Biochemist: One residue stands out on this target, a phenylalanine on a long helix, its ring turned towards the binder. The protein is an HTH-type transcriptional regulator from Bacillaceae, a class that typically binds DNA through a helix-turn-helix. Here is the chain we are looking at.
Target: MNQHYEETKDQLITEFTKTIELFGLSTLESRLFAYLYITNEPKTLDEMSEALGKSKTAMSTNIRSLAHLNLVSQVWKKGVRRDMYKANSQLFKLFINFYMRKWIDSTTQQKENLEELVVEANKLNQSDEDTKEHTELILRIDDIMKFHDDLLVTFNELRKGVR
The binder is an 89-residue minibinder, and it begins like this.
Starting design: SEEKIELAERAKRALERLQELADRAEDPLVVSALLRLILATMDLIIILGLEKYFDKEEAYEYVRNKLEDIEEKAEELEEMIEEAEEEAQ

In silico complex, binder last:
Amino acid sequence: MNQHYEETKDQLITEFTKTIELFGLSTLESRLFAYLYITNEPKTLDEMSEALGKSKTAMSTNIRSLAHLNLVSQVWKKGVRRDMYKANSQLFKLFINFYMRKWIDSTTQQKENLEELVVEANKLNQSDEDTKEHTELILRIDDIMKFHDDLLVTFNELRKGVR
Amino acid sequence: SEEKIELAERAKRALERLQELADRAEDPLVVSALLRLILATMDLIIILGLEKYFDKEEAYEYVRNKLEDIEEKAEELEEMIEEAEEEAQ
């Protein structure tokens, strides 16, 4: 009975981890969050390390990442001196906001990188006859940048609908 | 286009419904299913926002069919949530 319960709980954590990964977290971040969410209890780094079979250093790194994203909170429990963490409840809006922000930030950075490449490419252009391939490259980069602009518009509109 | 606007509004309503259901759901399997439907609905909104990169008729047909599936599954999950809420009374 208790072993069957633990096996069911492990299967639930595994399935929930897969769903969380779809939002863009790493496998370990996702498994740690799923563990904390399903157990719904404050846990120490030692407890996380034992439960996941990973080092305390790995747990510390991943819990800090999750805390930065507001997916977990540090809590205090009477009689426990170690730092404890618990998964935040009602996080679908914050989790979706994290997903959207990740896409927006990445798209913005890629667009900025492309703009720099255009500047560098234009510095290398020396003559009109040498510029046919250069012109075609610049046009392709411009098309990619327009695609990034369309992505940013779409993500920002979606983000407004979630908030 | 009018069809894009209609589908986008329908997808936004589905997303709002799914978010509300996810706030109410307590069973982690139901929550997991709702999160997957939320992602699917967001994908449809993204497809509509990028419509000029697709064959529009194919994109609208795809979005329409997927929205019907999402709405149907949301109804099933809502019934499960309501049954659980009634048992807690």

Structural biologist: That phenylalanine is the target's Phe92. In the starting model, Ala22 on the binder's first helix and Leu35 on its second both touch it. Around it lies a mostly greasy groove, with polar and charged residues at the edges. Structures and outcomes alike are computed, not measured: every verdict on binding is a prediction that rests on how a modelled interface scores.

Biochemist: Start with the first helix: phenylalanine in place of Leu15. The leucine only grazes the target's Leu158 and Val162. Is this mutant going to bind the target worse?

Structural biologist: No, better, by prediction, so Phe15 is carried forward. The ring now rests against the target's Leu158, Gly161 and Val162. Nearby, the binder's Gln19 gains side-chain hydrogen bonds to the backbone of Gly161 and Arg163. Probably the larger, flat side chain fills space that leucine leaves open.

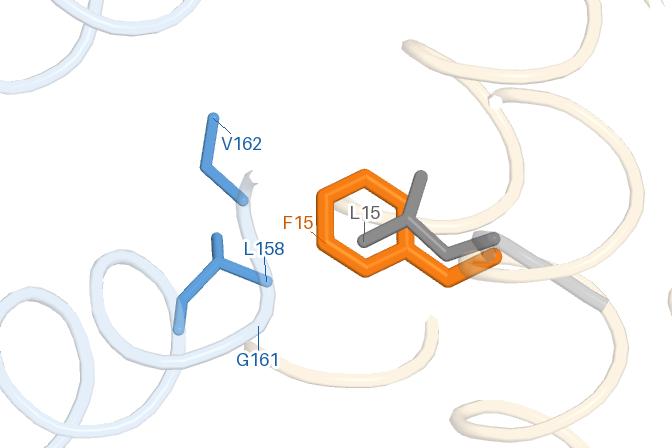
Phenylalanine (orange) in place of Leu15 (gray), with the target's Leu158, Gly161 and Val162 in blue. These views use one predicted model apiece and draw its polar contacts as dashes; the text goes by what most predictions agree on, which may be fewer bonds.

Biochemist: Now glycine in place of Phe15, which removes the ring touching Leu158, Gly161 and Val162. Had the designers chosen it, would the binder have held onto the target more firmly?

Structural biologist: No, less firmly, the model predicts, and the incumbent keeps Phe15. Glycine makes no steady contact, and Gln19 loses its hydrogen bonds to the target's backbone. With no side chain, glycine presumably leaves a hole at this greasy spot.

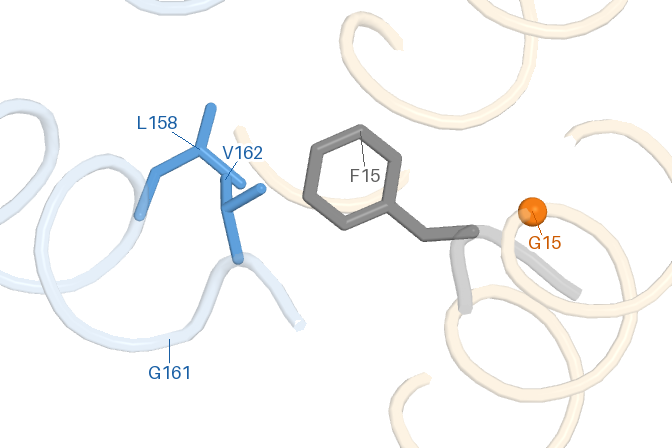
Glycine in place of Phe15, beside the target's Leu158, Gly161 and Val162.

Biochemist: A double mutant on the second helix: methionine in place of Arg36 and valine in place of Ile45. Arg36 hydrogen-bonds to the target's Thr19 and also touches Leu22; Ile45 leans on Leu158. Does this gain or lose affinity compared with the incumbent?

Structural biologist: It is predicted to lose affinity, so neither swap is kept. Met36 still reaches Leu22 but gives up Thr19, while Val45 holds on to Leu158. A salt bridge from the binder's Asp23 to the target's Arg163 also disappears. The lost polar contact at Thr19 is a likely factor, though the pair can't be separated here.

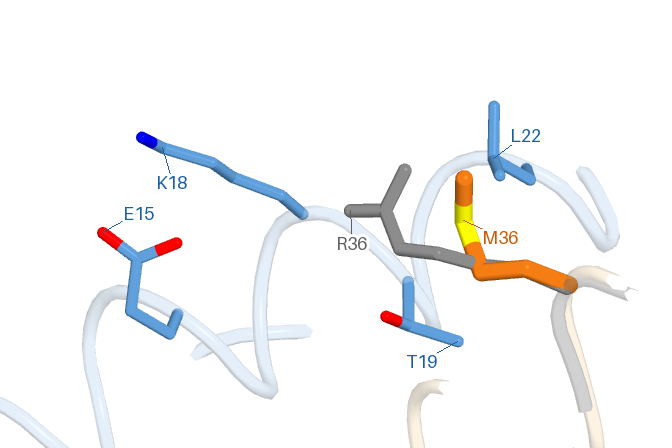
Methionine in place of Arg36, with the target's Glu15, Lys18, Thr19 and Leu22.

Biochemist: Back to helix one, with tyrosine in place of Phe15 and alanine in place of Glu20. Phe15 touches Leu158, Gly161 and Val162; Glu20 lies against Arg163. How does this mutant bind the target compared with the incumbent?

Structural biologist: More weakly, according to the prediction, and the incumbent stands. Tyr15 keeps Leu158 and Val162 but not Gly161, and Ala20 touches nothing steadily. Gln19 and Asp23 lose their contacts with Arg163 as well. Alanine has no charge to offer that arginine, which may be part of the cost; tyrosine's share is unknown.

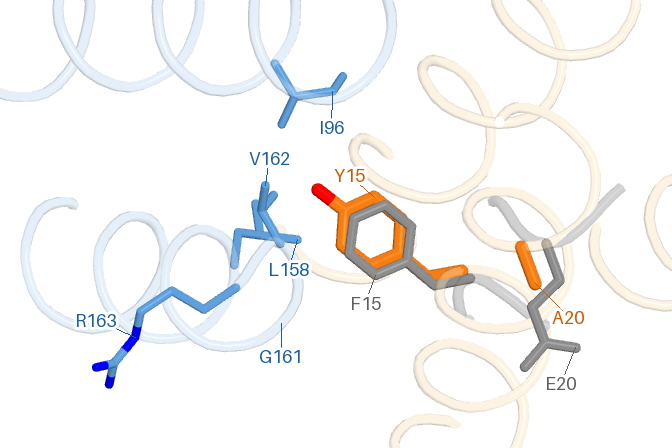
Tyrosine in place of Phe15 and alanine in place of Glu20, with the target's Ile96, Leu158, Gly161, Val162 and Arg163.

Biochemist: Next, tryptophan in place of Ile38, which sits mid-helix against the target's Phe92 and Ile96. Does that make the binder stickier?

Structural biologist: No, less sticky, by prediction, so Ile38 stays. Yet Trp38 touches more of the target, adding Phe23, Tyr99 and Met100. Elsewhere, the binder's Gln19 lets go of Arg163 and Val31 lets go of Phe16. Perhaps so large a side chain disturbs the fit around it.

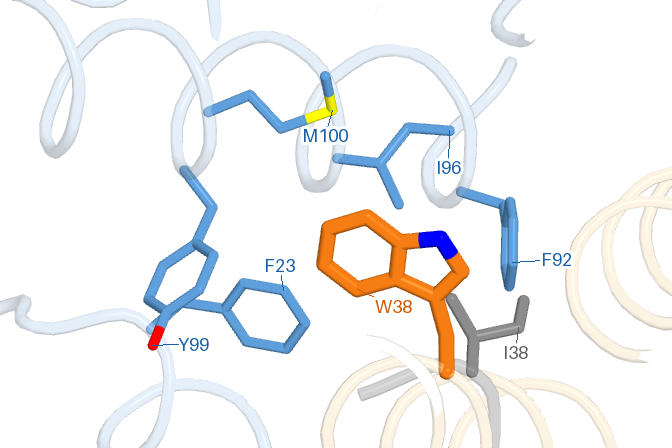
Tryptophan in place of Ile38, among the target's Phe23, Phe92, Ile96, Tyr99 and Met100.

Biochemist: What about tryptophan in place of Val31, one of the residues touching the target's Phe16? Is that mutant going to bind worse?

Structural biologist: Yes, worse, the model expects, and Val31 remains. Trp31 keeps Phe16 and adds Leu91 and Phe92, while the binder's Ile38 loses Ile96. Again the new contacts don't pay off, possibly because the bulk is hard to accommodate.

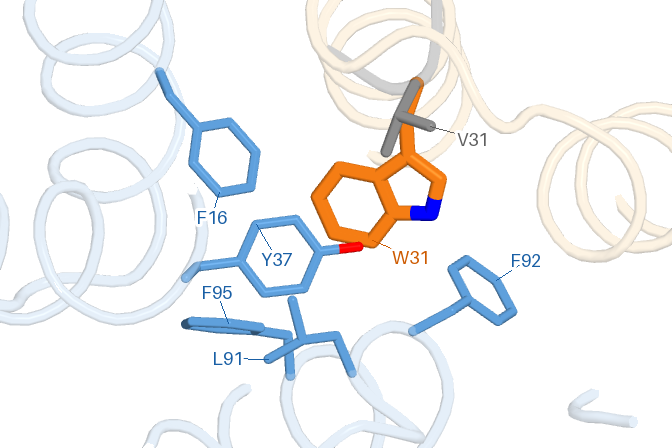
Tryptophan in place of Val31, with the target's Phe16, Tyr37, Leu91, Phe92 and Phe95.

Biochemist: Then something closer in size at position 38: methionine in place of Ile38, which still rests on Phe92 and Ile96. Would this have given a firmer hold on the target?

Structural biologist: No, a less firm one, as predicted, so Ile38 stays again. Met38 meets the same two residues. The binder's Phe15 loses Gly161 and Asp23 loses its salt bridge with Arg163, but those are some way off, and the contacts don't really explain the result.

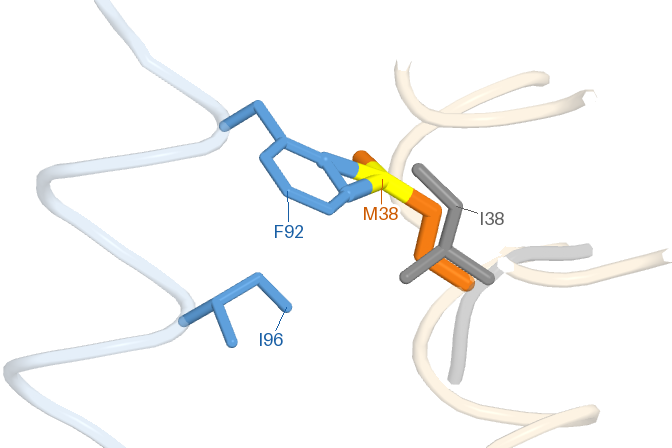
Methionine in place of Ile38, beside the target's Phe92 and Ile96.

Biochemist: Glycine in place of Ala22, then. The alanine is the first-helix residue that touches Phe92. Does the mutant gain or lose affinity?

Structural biologist: It gains affinity, by prediction, and Gly22 joins Phe15 in the incumbent. Glycine itself hardly meets Phe92, but the binder's Leu34 now does. Losing the methyl group may make room for that, although glycine usually makes a helix less stable.

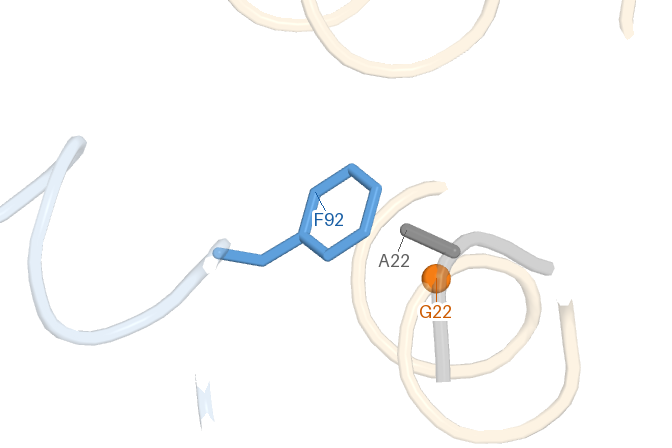
Glycine in place of Ala22, facing the target's Phe92.

Biochemist: Another pair: methionine in place of Phe15 and asparagine in place of Leu39. In the incumbent, Phe15 now touches Ile96 as well as Leu158, Gly161 and Val162; Leu39 is set among Leu22, Phe23 and Tyr99. How does this one bind?

Structural biologist: Far more weakly than the incumbent, the prediction says, so neither swap is adopted. Met15 keeps only Ile96, and Asn39 only Phe23. Gln19's hydrogen bonds to the target's backbone go too. A polar asparagine suits that greasy pocket poorly, I'd infer, but the two swaps share the blame.

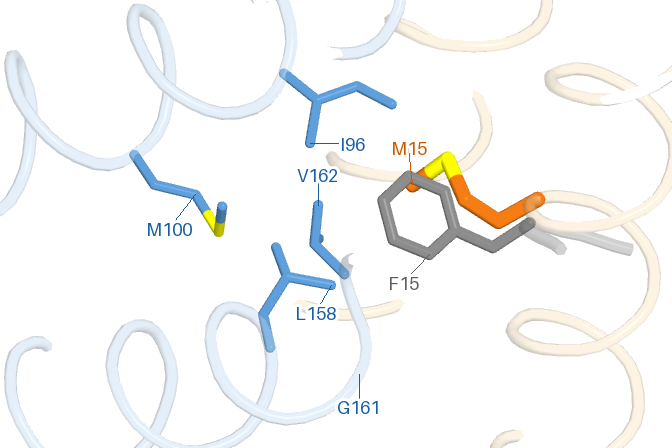
Methionine in place of Phe15, with the target's Ile96, Met100, Leu158, Gly161 and Val162.

Biochemist: Phenylalanine in place of Leu35, together with proline in place of Leu50. Leu35 contacts Thr19, Phe23, Leu91 and Phe92; Leu50 contacts Phe147, Asp150 and Leu151. Does the pair make the binder stickier?

Structural biologist: No, less sticky, in the model's estimate, and both leucines stay. Phe35 trades Leu91 for Phe16 and Phe95. Pro50 loses Leu151, and beside it Lys52 loses its salt bridge and Tyr53 its hydrogen bond, both to the target's Asp150. Proline tends to disrupt a helix, which could account for the damage at that end.

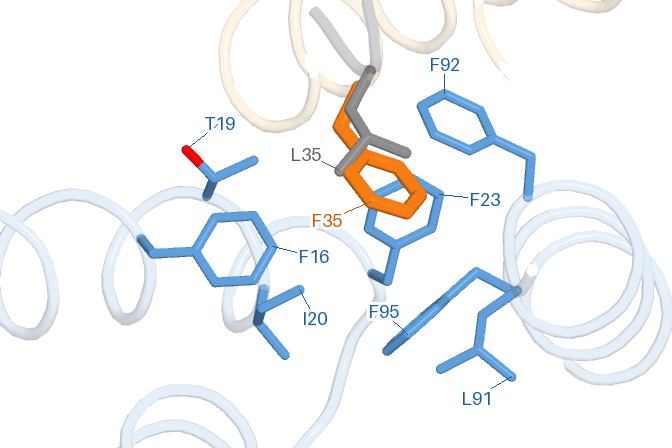
Phenylalanine in place of Leu35, with the target's Phe16, Thr19, Ile20, Phe23, Leu91, Phe92 and Phe95.

Biochemist: Tryptophan in place of Gln19, with aspartate in place of Glu20. Gln19 hydrogen-bonds to the backbone of Gly161 and Arg163 and touches Ile96; Glu20 forms a salt bridge with Arg163. Is this mutant going to bind worse?

Structural biologist: Yes, worse, as predicted, so the incumbent is unchanged. Trp19 finds Lys93, Ile96 and Val162 but makes neither hydrogen bond, and Asp20 has no steady contact. Aspartate is one carbon shorter than glutamate, so it may simply fall short of Arg163. Which swap costs more is unclear.

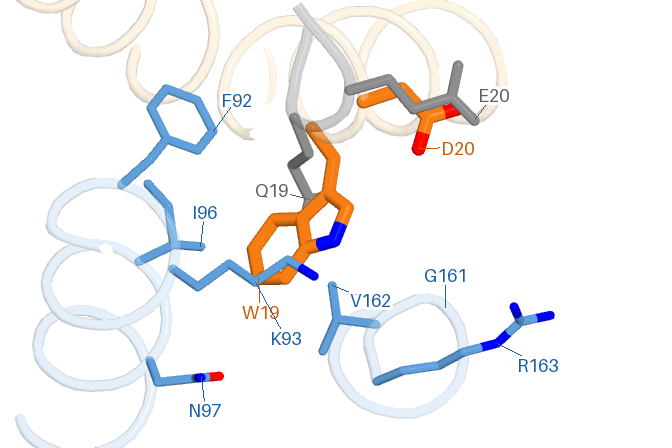
Tryptophan in place of Gln19 and aspartate in place of Glu20, with the target's Phe92, Lys93, Ile96, Asn97, Gly161, Val162 and Arg163.

Biochemist: Serine in place of Arg36, this time alone. The arginine still bonds to Thr19 and covers Leu22. Would serine have held the target more firmly?

Structural biologist: No, less firmly, by prediction, and Arg36 stays. Ser36 only brushes Thr19 and misses Leu22. Serine is polar but short, so reach seems to matter here.

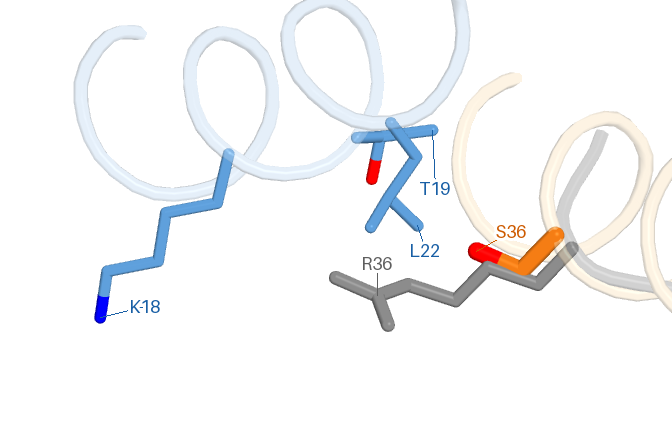
Serine in place of Arg36, near the target's Lys18, Thr19 and Leu22.

Biochemist: Leucine in place of Gly22 and serine in place of Tyr53. Gly22 scarcely meets Phe92; Tyr53 lies on Phe147 and hydrogen-bonds to Asp150. Gain or loss of affinity?

Structural biologist: A large loss, the model predicts, so both residues are retained. Leu22 does touch Phe92, but the binder's Leu34 no longer does. Ser53 reaches nothing steadily, probably being too small to replace the ring. The pair doesn't tell us how to divide the loss.

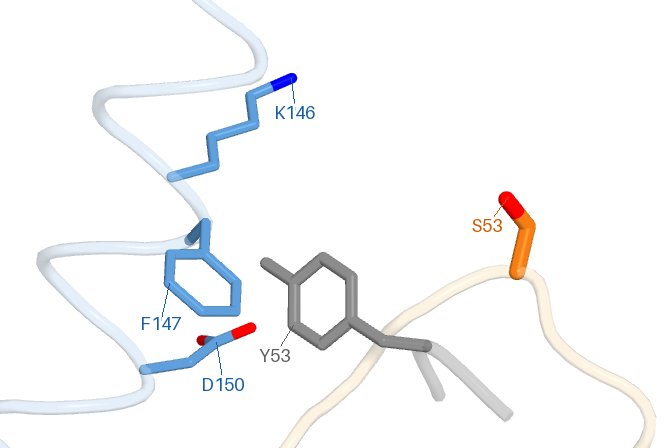
Serine in place of Tyr53, with the target's Lys146, Phe147 and Asp150.

Biochemist: Isoleucine in place of Phe15 with tryptophan in place of Val31. Phe15 covers Ile96, Leu158, Gly161 and Val162; Val31 touches Phe16 and Phe92. How does that mutant bind?

Structural biologist: Far more weakly than the incumbent, by prediction, and neither swap is kept. Ile15 barely meets Leu158 and Val162, and Gln19 loses its backbone hydrogen bonds. Trp31 adds Tyr37 and Leu91. Isoleucine is probably too small to cover what the ring covers, but tryptophan, already predicted to be harmful alone, is in the mix.

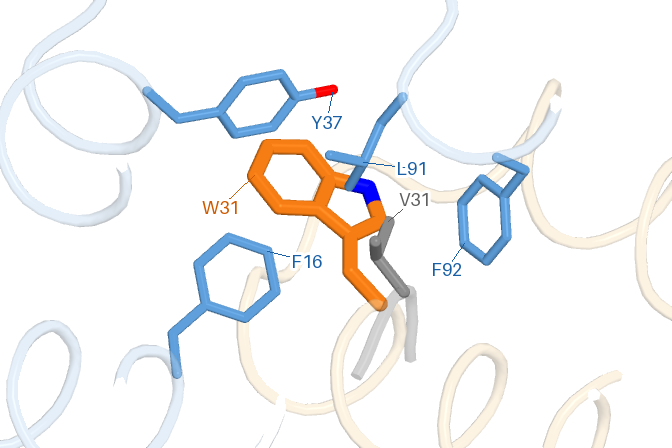
Tryptophan in place of Val31, with the target's Phe16, Tyr37, Leu91 and Phe92.

Biochemist: Glutamate in place of Gln19 is nearly the same shape. The glutamine touches Ile96 and Arg163 and bonds to the backbone at Gly161 and Arg163. Is the mutant stickier?

Structural biologist: No, less sticky, the prediction says, so Gln19 remains. Glu19 merely skims Ile96 and Val162, and both hydrogen bonds are gone. With size nearly equal, the likely culprit is the exchange of a neutral amide for a negative charge.

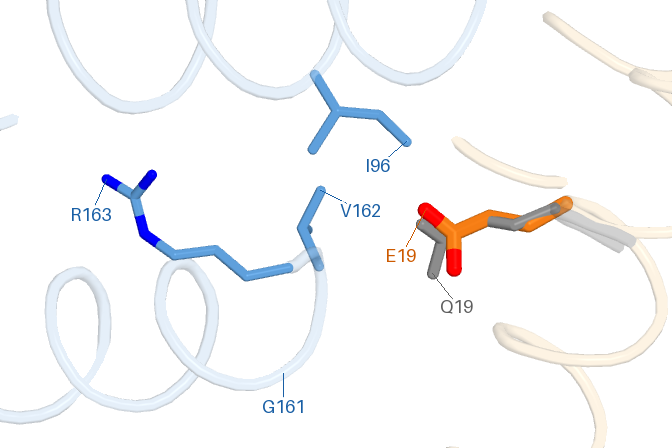
Glutamate in place of Gln19, with the target's Ile96, Gly161, Val162 and Arg163.

Biochemist: At the far end of helix two, valine in place of Leu50 and histidine in place of Tyr53. Leu50 contacts Phe147, Asp150 and Leu151; Tyr53 contacts Phe147 and bonds to Asp150. Is this going to bind worse?

Structural biologist: No, better, according to the model, and both swaps enter the incumbent. Val50 keeps all three contacts. His53 keeps Phe147 and the hydrogen bond to Asp150, and adds Lys146, while the binder's Phe54 now reaches Phe147. Histidine is still an aromatic ring that can hydrogen-bond, which may be why it serves, but the gain belongs to the pair.

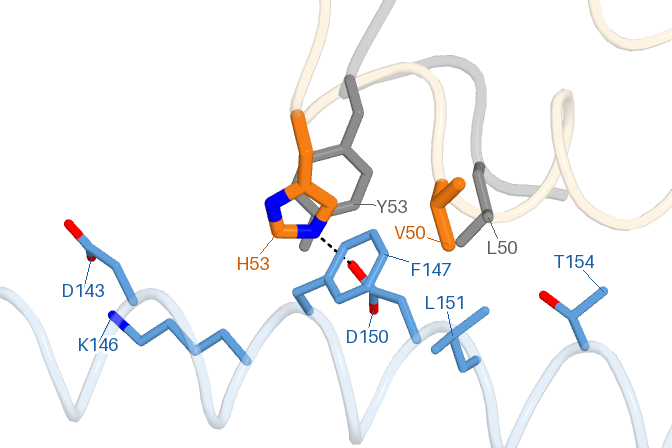
Valine in place of Leu50 and histidine in place of Tyr53, with the target's Asp143, Lys146, Phe147, Asp150, Leu151 and Thr154.

Biochemist: And leucine in place of Ala8, early in helix one, where the alanine touches nothing on the target. Would that give a firmer hold?

Structural biologist: No, about as firm as before, by prediction, so Ala8 stays. Leu8 touches nothing either, which fits a position away from the interface.

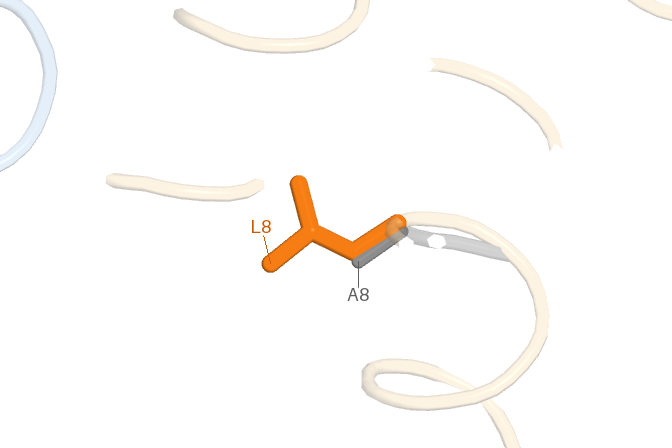
Leucine in place of Ala8, with no target residue close enough to be drawn.

Biochemist: So which design ends up on top?

Structural biologist: The incumbent with Phe15, Gly22, Val50 and His53, predicted to bind far better than the starting design.
Final design: SEEKIELAERAKRAFERLQELGDRAEDPLVVSALLRLILATMDLIIILGVEKHFDKEEAYEYVRNKLEDIEEKAEELEEMIEEAEEEAQ

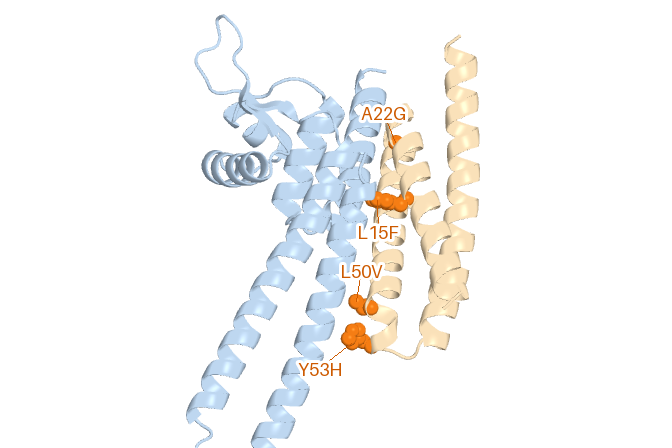
The whole final complex, target in pale blue and binder in pale orange, with the side chains that differ from the start as orange spheres.

Biochemist: What does this target want from a binder, then?

Structural biologist: The predictions favor a large, nonpolar aromatic at position 15, against Leu158, Gly161 and Val162. Leucine and glycine fall behind there on their own; tyrosine, methionine and isoleucine do so only in company. Next to it, keep the neutral amide of Gln19 for the target's backbone. Glu20 probably helps by facing Arg163, though it was never tested alone.

On helix two, Arg36 suits Thr19 and Leu22 because it is both long and polar. Around Phe92, keep Val31 and Ile38, and avoid tryptophan at either: more contacts there don't mean better predicted binding. Glycine is favored over alanine at position 22. Leu35 and Leu39 look well placed, but the evidence comes from paired swaps. At the far end, valine at 50 with histidine at 53 is favored as a pair, while proline at 50 and serine at 53 each appear in losing pairs. Whether any of these designs really binds is still unknown.